Mutations in an antibody Fv modelled against a ribosomal protein/NADH dehydrogenase domain-containing protein

A surface that mixes hydrophobic side chains, charged groups and exposed backbone poses a chemical problem: a binder must displace water without leaving polar atoms unpaired. The target here, a eukaryotic ribosomal protein/NADH dehydrogenase domain-containing protein, presented such a site across its helices, strands and loops. All structures and outcomes below were computed, and none was measured.

Target sequence: MSWRTPLTKNLKELRIHLCQTSAGSKGTRDFILKQYSAIKDANPTLPILIREASGIEARAFGRYALGQERKVTLENLSEGEVEARIKQLAETRPSSSEL

Starting antibody Fv: VH: EVQLVESGGGLVQPGGSLRLSCAASGFTFDNSRMNWVRQAPGKGLEWVGEISTLFGKVTTHYAESVKGRFTISRDDSKNSLYLQMNSLKTEDTAVYYCAREKPPFMETDDPSYYEHPWGQGTTVTVSS VL: DIVMTQTPLSLSVTPGQPASISCKSSQSLFISEGKSGLNWVLQKPGQSPQRLIYEVSNRASGVPDRFSGSGSGTDFTLKISRVEAEDVGVYYCMQSLRRLTFGQGTKLEIK

In silico complex, binder last:
């Protein structure tokens, strides 16, 4: 899909945090299993980091220019809803006034 | 405590075949990069190939010098990986090690992912 | 493939003296800010290789603090602040960003 081509227009880093086993992270696990390879292949120089830890709430972080960072929750979302939230991070640009 | 133990080395003639085994303990192959690395007598370390699992996807890659002759596979029920070596050449004479690497873009709270074990090696000699 | 180049290829060091080994990669080993896929492996005489340092500067379990790693991008360094007799062996830099590649090795000997 077009939103996966190049995310580096806005993002300096994407981080995805999830629990290995919880029901609340299932949509996030499914998203990673089904889509990580395609997104990474389209963005070979973009860090797309996965952190698994027991009991943590599923969430994603986008880091942008000037150290700007945004967080979205992914907990209890379906794979499609997770995709929409990740797309939102990728397509959001903090204004210079949001420092 | 993670461990890797290789076996199956021996003396074989050029053109022959051998199958090496690497038994793993203390971890499963999920989200792991498993590698075969060899060392010819008096030489440095040379990567042979890998079998990796990432997010349920299994991939293999081989050094150009062994592509088409060597095959890496695994048996999850025995927690083991294998190196099938066909059409062996004298240049393949080496100690063969298996080793585990963490995927570079992944972090986890499982401390075994940060233990990067090497096996003790198994010797393959290819000579007439 | 990413080519790894080590210098020097051989070191002879008086016990108690420092040692330094350089490793250069043909491509950046960048993973994320503050992390690169550069590792150091030690092979002591008659032994299999073992991890000394991972991701530039993290010492593996049981590795003394006289070993330190530094660097970024394509230039990396391993330092031993005070060489001891048990430090003899061959030191390899290894990149793990992609399919593994190794430097040529640096043989450390005691004078």
């Amino acid at each position: 899909m077009s939103w996966r081509t190049p995310l580096t227009k806005n993002l300096k880093e994407l981080r995805i945090h999830l629990c290995q086993t919880s029901a609340g992270s299932k949509g996030t696990r499914d998203f990673i299993l089904k889509q990580y390879s395609a997104i990474k292949d389209a963005n070979p120089t973009l860090p797309i980091l996965i952190r698994e830890a027991s009991g943590i709430e599923a969430r994603a972080f986008g880091r942008y220019a000037l150290g700007q960072e945004r967080k979205v929750t992914l907990e209890n979302l379906s794979e499609g809803e997770v995709e929409a939230r990740i797309k939102q991070l990728a397509e959001t640009r903090p204004s210079s006034s949001e420092l | 405590e993670v461990q890797l133990v290789e076996s199956g080395g021996g003396l074989v003639q050029p053109g022959g075949s051998l199958r090496l085994s690497c038994a793993a303990s203390g971890f499963t192959f999920d989200n792991s990069r498993m590698n075969w690395v060899r060392q010819a007598p008096g030489k440095g370390l040379e990567w042979v190939g890998e079998i990796s699992t990432l997010f349920g996807k299994v991939t293999t890659h081989y050094a150009e010098s062994v592509k088409g002759r060597f095959t890496i596979s695994r048996d999850d029920s025995k927690n083991s990986l294998y190196l099938q070596m066909n059409s062996l050449k004298t240049e393949d004479t080496a100690v063969y090690y298996c080793a585990r690497e963490k995927p570079p873009f992944m972090e986890t709270d499982d401390p075994s992912y940060y233990e990067h074990p090497w096996g003790q090696g198994t010797t393959v000699t290819v000579s007439s | 493939d990413i080519v790894m180049t080590q210098t020097p290829l051989s070191l002879s060091v008086t016990p108690g003296q420092p040692a330094s080994i350089s490793c250069k990669s043909s491509q950046s080993l960048f993973i994320s800010e503050g992390k690169s896929g550069l590792n150091w492996v030690l092979q002591k005489p008659g032994q299999s290789p073992q991890r000394l340092i991972y991701e530039v500067s993290n010492r593996a379990s049981g590795v003394p603090d006289r070993f330190s790693g530094s660097g970024s991008g394509t230039d990396f360094t391993l330092k031993i602040s005070r060489v001891e007799a048990e430090d003899v062996g061959v030191y390899y830099c290894m990149q793990s960003l992609r399919r593994l590649t190794f430097g040529q090795g640096t043989k450390l000997e005691i004078k």

Binder residues carry the prefix H: (heavy chain) or L: (light chain), and target residues carry none. Numbering is sequential along each chain and follows no antibody scheme. Each mutant was made from, and compared with, the best design so far.

The first mutant was H:F55->W + H:E107->I. In CDR-H2, H:F55 had rested against I32 and L33, while H:E107 in CDR-H3 had made only backbone hydrogen bonds, to I50 and E52. Predicted binding became much stronger, and both mutations were carried forward. The tryptophan also reached L18, Q20, R29 and I50 and hydrogen-bonded to E52. The isoleucine kept the backbone bonds and lay against L49 and R51. Elsewhere, H:D109 gained a salt bridge to R51. Both mutations plausibly buried more nonpolar surface, though this mutant did not separate their effects.

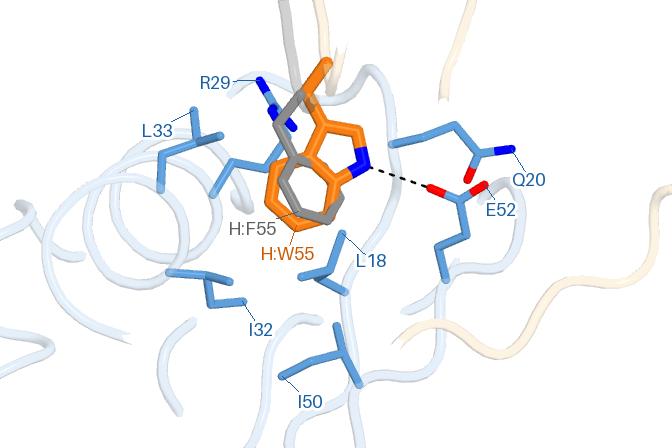
H:F55->W near L18, I32, L33 and E52, with the old binder laid onto the new pose (old side chain gray, new orange, target residues blue). These views use one predicted model apiece and draw its polar contacts as dashes; the description keeps to bonds found in a majority of the models.

H:W55->L + L:F30->Y replaced that tryptophan and a CDR-L1 phenylalanine that had touched T45 and P47. The pair weakened predicted binding and was dropped. Leucine reached only L18, R29 and I32, with no bond to E52, and tyrosine lost P47. Either loss could have mattered.

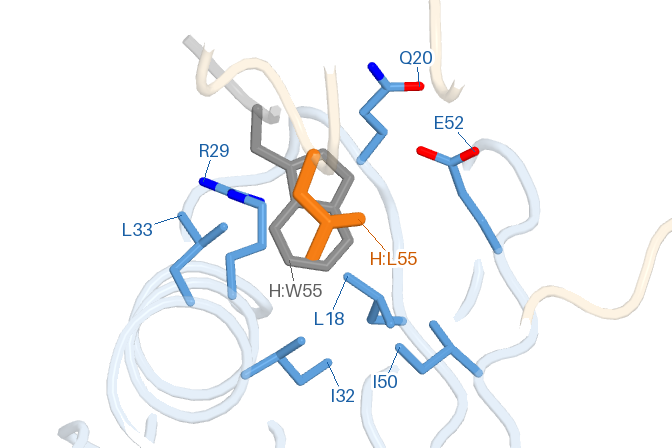
H:W55->L among L18, R29, I32 and E52.

In H:W55->D + H:F105->L, the tryptophan changed together with a CDR-H3 residue that had contacted I32, Y36 and I50 and paired with the I50 backbone. Predicted binding was much weaker. The mutant could not be placed reliably, so its contacts were unknown. A charge in the largely nonpolar site of H:W55 was a plausible cause, but the smaller side chain at H:105 may have contributed.

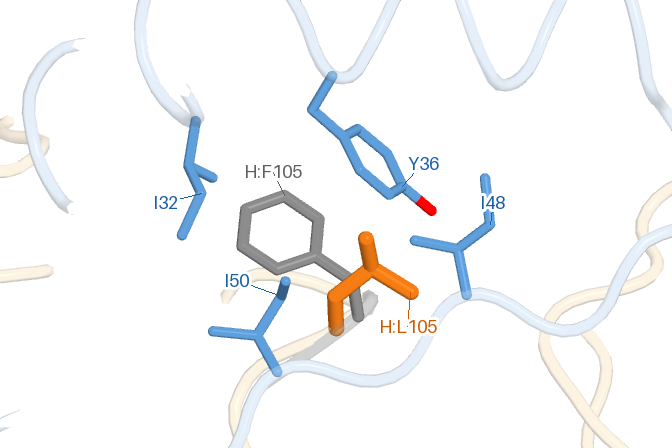
H:F105->L near I32, Y36, I48 and I50, laid onto the earlier design's pose.

L:I31->L + L:R98->F altered a CDR-L1 residue whose backbone had hydrogen-bonded to K40 and a CDR-L3 arginine that had formed a salt bridge with D41. Weaker predicted binding followed. The leucine only grazed Y36, K40 and L46 through L49, and the phenylalanine merely brushed D41. An uncharged ring cannot form a salt bridge, which may explain part of the decline.

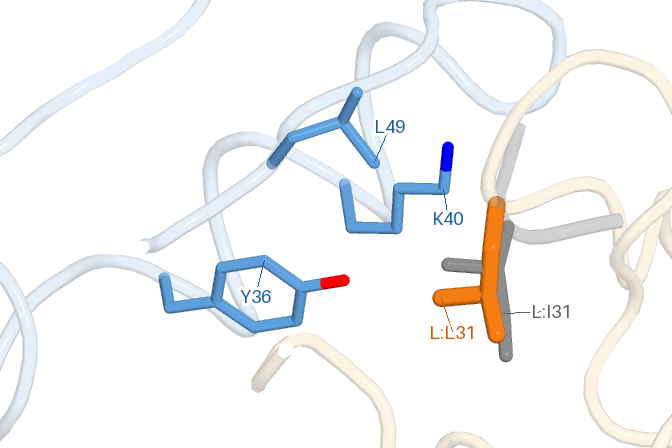
L:I31->L beside Y36, K40 and L49.

H:W55->Q changed only the tryptophan, which had spanned the helix at R29, I32 and L33 and the strands at L18 and I50. The mutant was predicted to bind much more weakly, and no dependable bound arrangement emerged. Glutamine can donate a hydrogen bond, as tryptophan does, so the missing nonpolar surface was the likelier cause.

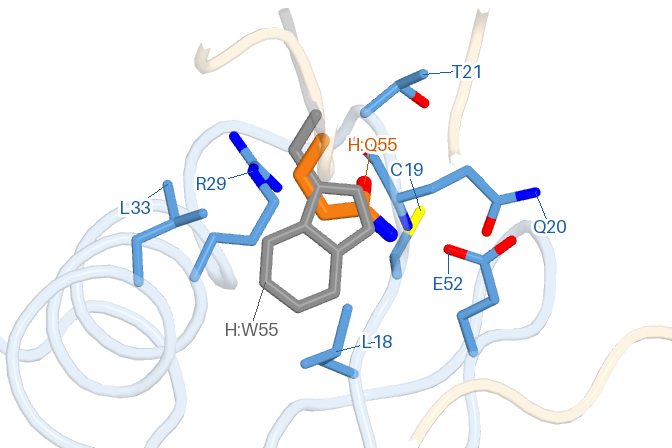
H:W55->Q near L18, Q20, R29, L33 and E52, laid onto the earlier design's pose.

L:S32->A + L:R98->K replaced a serine lying against P47 and L49 and the arginine paired with D41. Predicted binding was stronger, making this the best design so far. Alanine and lysine kept the same partners, so the contacts did not explain the gain. Removing a hydroxyl beside nonpolar residues may have helped, but neither mutation was tested alone.

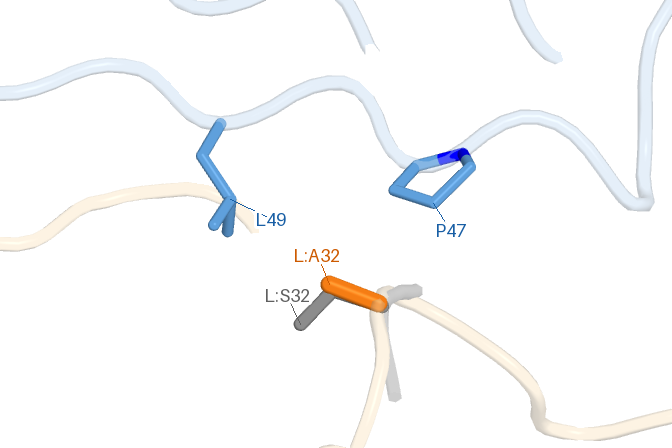
L:S32->A beside P47 and L49.

H:W55->F + H:I107->E restored two starting residues, where tryptophan had bridged helix and strand and isoleucine had covered L49 and R51. This made predicted binding much weaker. Phenylalanine lost I50 and the bond to E52, while glutamate kept the backbone pairing but lost the packing. Despite its charge, it formed no salt bridge with R51. Reduced burial at both sites was the likely cost.

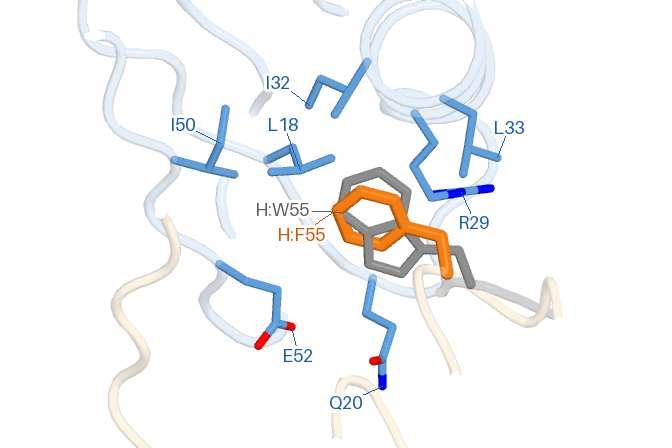
H:W55->F near I32, L33, I50 and E52.

H:W55->F was then made alone, removing the indole whose partners included I50 and E52. Predicted binding weakened. The smaller ring retained L18, Q20, R29, I32 and L33 but missed I50 and E52, and H:N31 switched its hydrogen bond from E52 to Q20. This isolated a benefit of tryptophan. Because the preceding double mutant had fared worse still, isoleucine also appeared preferable to glutamate at H:107.

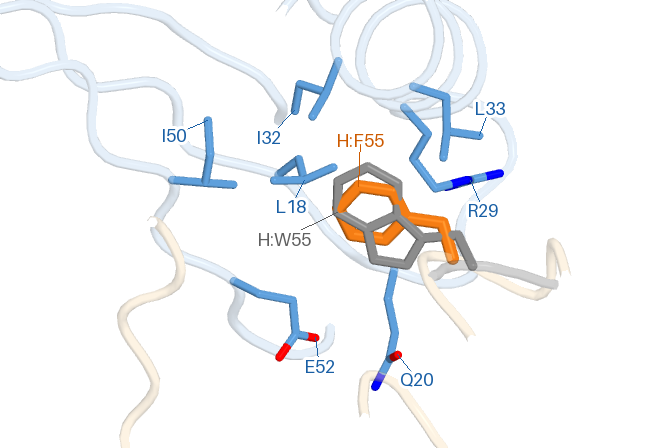
H:W55->F with L18, Q20, R29, I50 and E52.

H:W55->F + L:A60->D combined the same exchange with one at a CDR-L2 alanine that had made no consistent target contact. The result was again weaker predicted binding. The aspartate found no steady partner either, and phenylalanine showed the same losses as before, which probably accounted for the outcome.

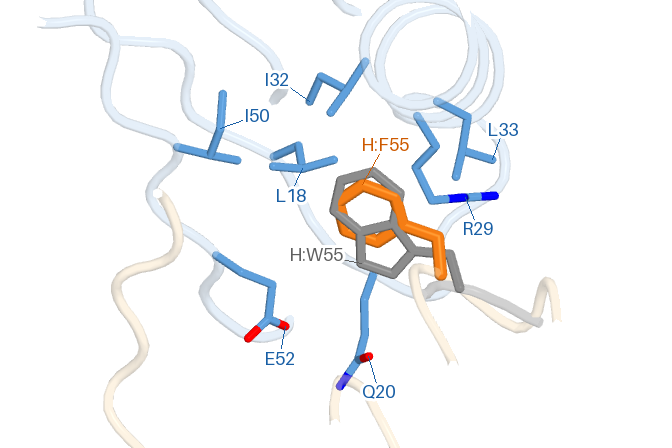
H:W55->F beside L18, I32, L33 and E52.

H:K57->M + H:F105->V changed a CDR-H2 lysine touching L33 and the phenylalanine seated against Y36 and I50. Binding was predicted to be weaker. Both new side chains kept those neighbors, but valine lost the backbone bond to I50. H:W55 also lost I50, and H:I107 lost L49. This suggested a less well seated CDR-H3, although the effect could not be assigned to one mutation.

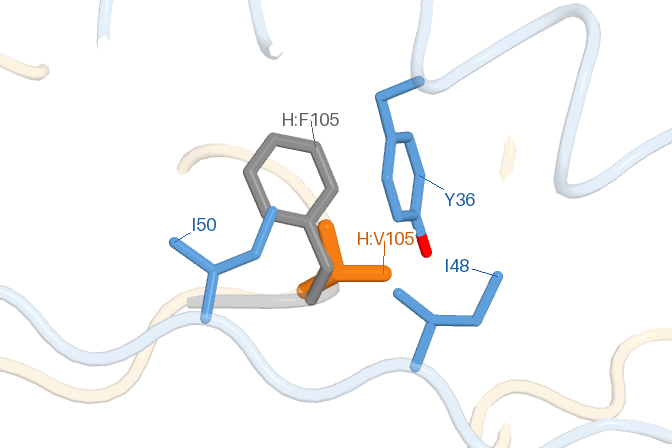
H:F105->V near Y36, I48 and I50.

H:N31->R + L:I31->M replaced a CDR-H1 asparagine hydrogen-bonded to E52 and the isoleucine whose backbone engaged K40. Predicted binding was essentially unchanged, and the pair was not kept. Arginine formed a salt bridge with E52, and methionine preserved the bond to K40. Any benefit may have been offset as H:W55 lost I50 and H:I107 lost L49.

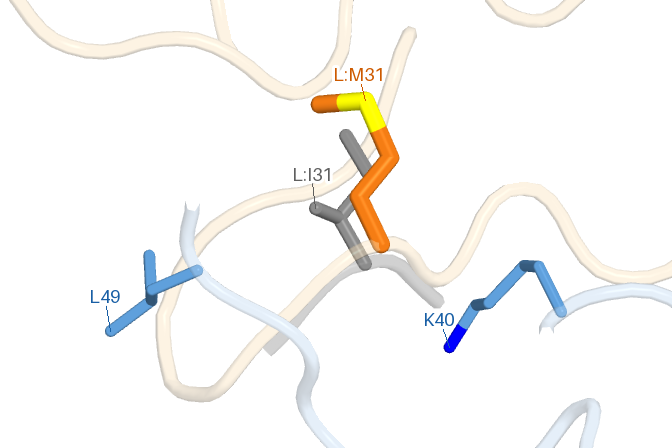
L:I31->M beside K40 and L49.

H:W55->I put a branched aliphatic side chain where the indole had stretched from L33 to E52. Predicted binding came out weaker. Isoleucine touched only L18 and R29, and neighboring H:L54 lost L33. Hydrophobicity alone seemed insufficient without the breadth of the fused rings.

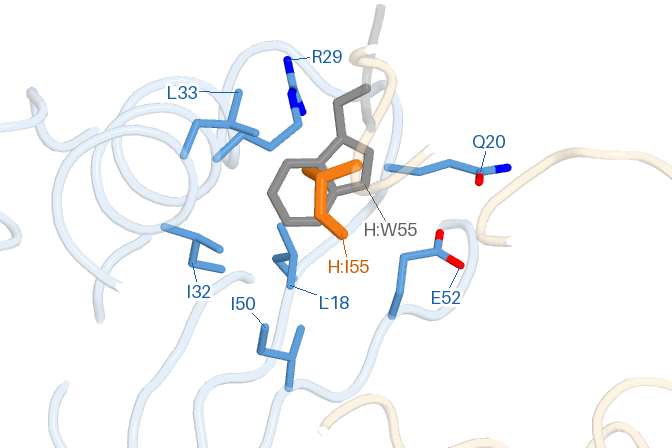
H:W55->I among L18, R29, I32 and L33.

H:M106->L changed a CDR-H3 methionine that had lain against I50 and E52. It strengthened predicted binding and was carried forward. Leucine kept both contacts, while H:T108 gained a hydrogen bond to E52 and L:I31 paired with the I48 backbone. The less flexible side chain may have settled the loop and its neighbors against the strand.

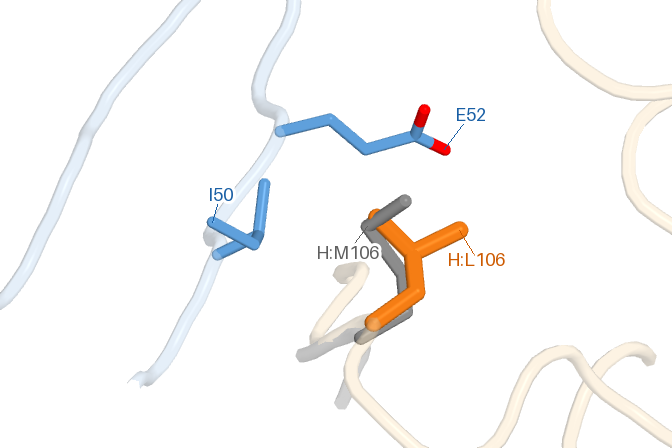
H:M106->L beside I50 and E52.

H:W55->Y + H:I107->H replaced the tryptophan bonded to E52 and the isoleucine covering L49 and R51. Much weaker binding was predicted. Tyrosine preserved the hydrogen bond but lost I50, and histidine kept R51 and the backbone pairing but lost L49. With those hydrogen bonds intact, poorer nonpolar packing at one or both positions was the likely reason.

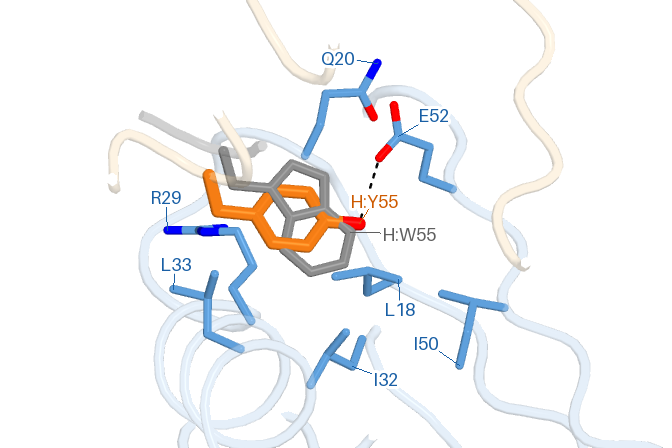
H:W55->Y near L18, L33, I50 and E52.

H:I107->Y + L:F30->P exchanged the same isoleucine, over L49 and R51, and the phenylalanine against T45 and P47. Predicted binding was far weaker. Tyrosine retained the isoleucine's contacts, whereas proline kept T45, lost P47 and gained a backbone bond to K40. Nearby, L:I31 lost its bond to K40, L:A32 lost P47, and L:E33 approached the like-charged E13. A distorted CDR-L1 was plausible, though a cost from tyrosine could not be excluded.

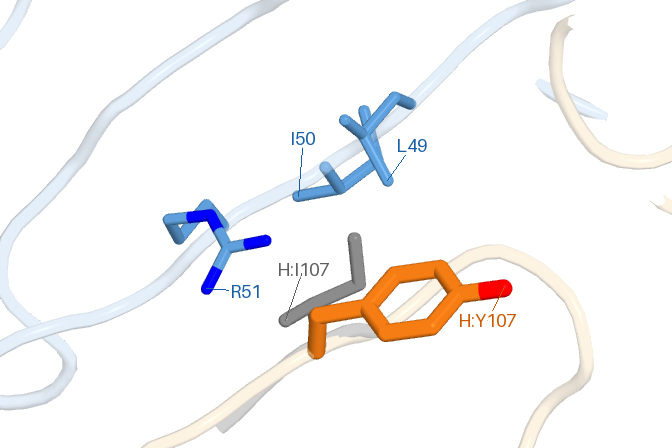
H:I107->Y beside L49, I50 and R51.

The best design overall carried H:F55->W + H:M106->L + H:E107->I + L:S32->A + L:R98->K. Its predicted binding was much stronger than that of the starting Fv, and its interface was modelled with confidence.

Final design: VH: EVQLVESGGGLVQPGGSLRLSCAASGFTFDNSRMNWVRQAPGKGLEWVGEISTLWGKVTTHYAESVKGRFTISRDDSKNSLYLQMNSLKTEDTAVYYCAREKPPFLITDDPSYYEHPWGQGTTVTVSS VL: DIVMTQTPLSLSVTPGQPASISCKSSQSLFIAEGKSGLNWVLQKPGQSPQRLIYEVSNRASGVPDRFSGSGSGTDFTLKISRVEAEDVGVYYCMQSLKRLTFGQGTKLEIK

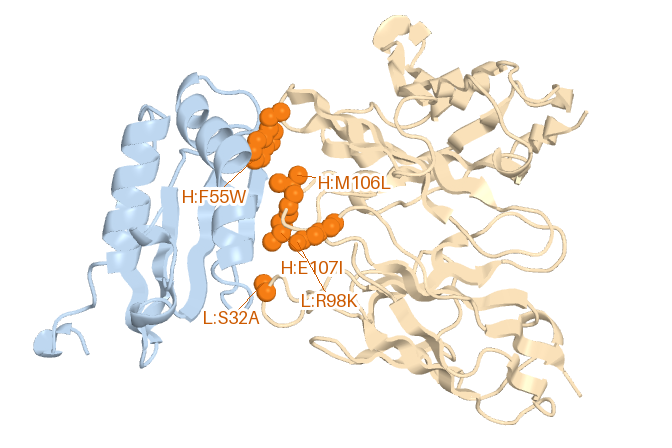
The final complex, with the target pale blue, the binder pale orange and side chains that differ from the start as orange spheres.

The predictions most clearly favored tryptophan at H:55, broad enough to cover L18, I32, L33 and I50 while hydrogen-bonding to E52. They also favored a CDR-H3 whose backbone paired with I50 and E52 and whose side chains were nonpolar: leucine at H:106, isoleucine at H:107 over L49 and R51, and, less certainly, phenylalanine at H:105. Light-chain preferences rested on paired mutations and pointed to phenylalanine at L:30 and alanine at L:32 against P47, with a positive charge at L:98 facing D41. The predictions argued against smaller residues at H:55, especially polar ones, and against glutamate at H:107. More tentatively, they disfavored histidine or tyrosine at H:107, proline at L:30 and loss of the D41 salt bridge.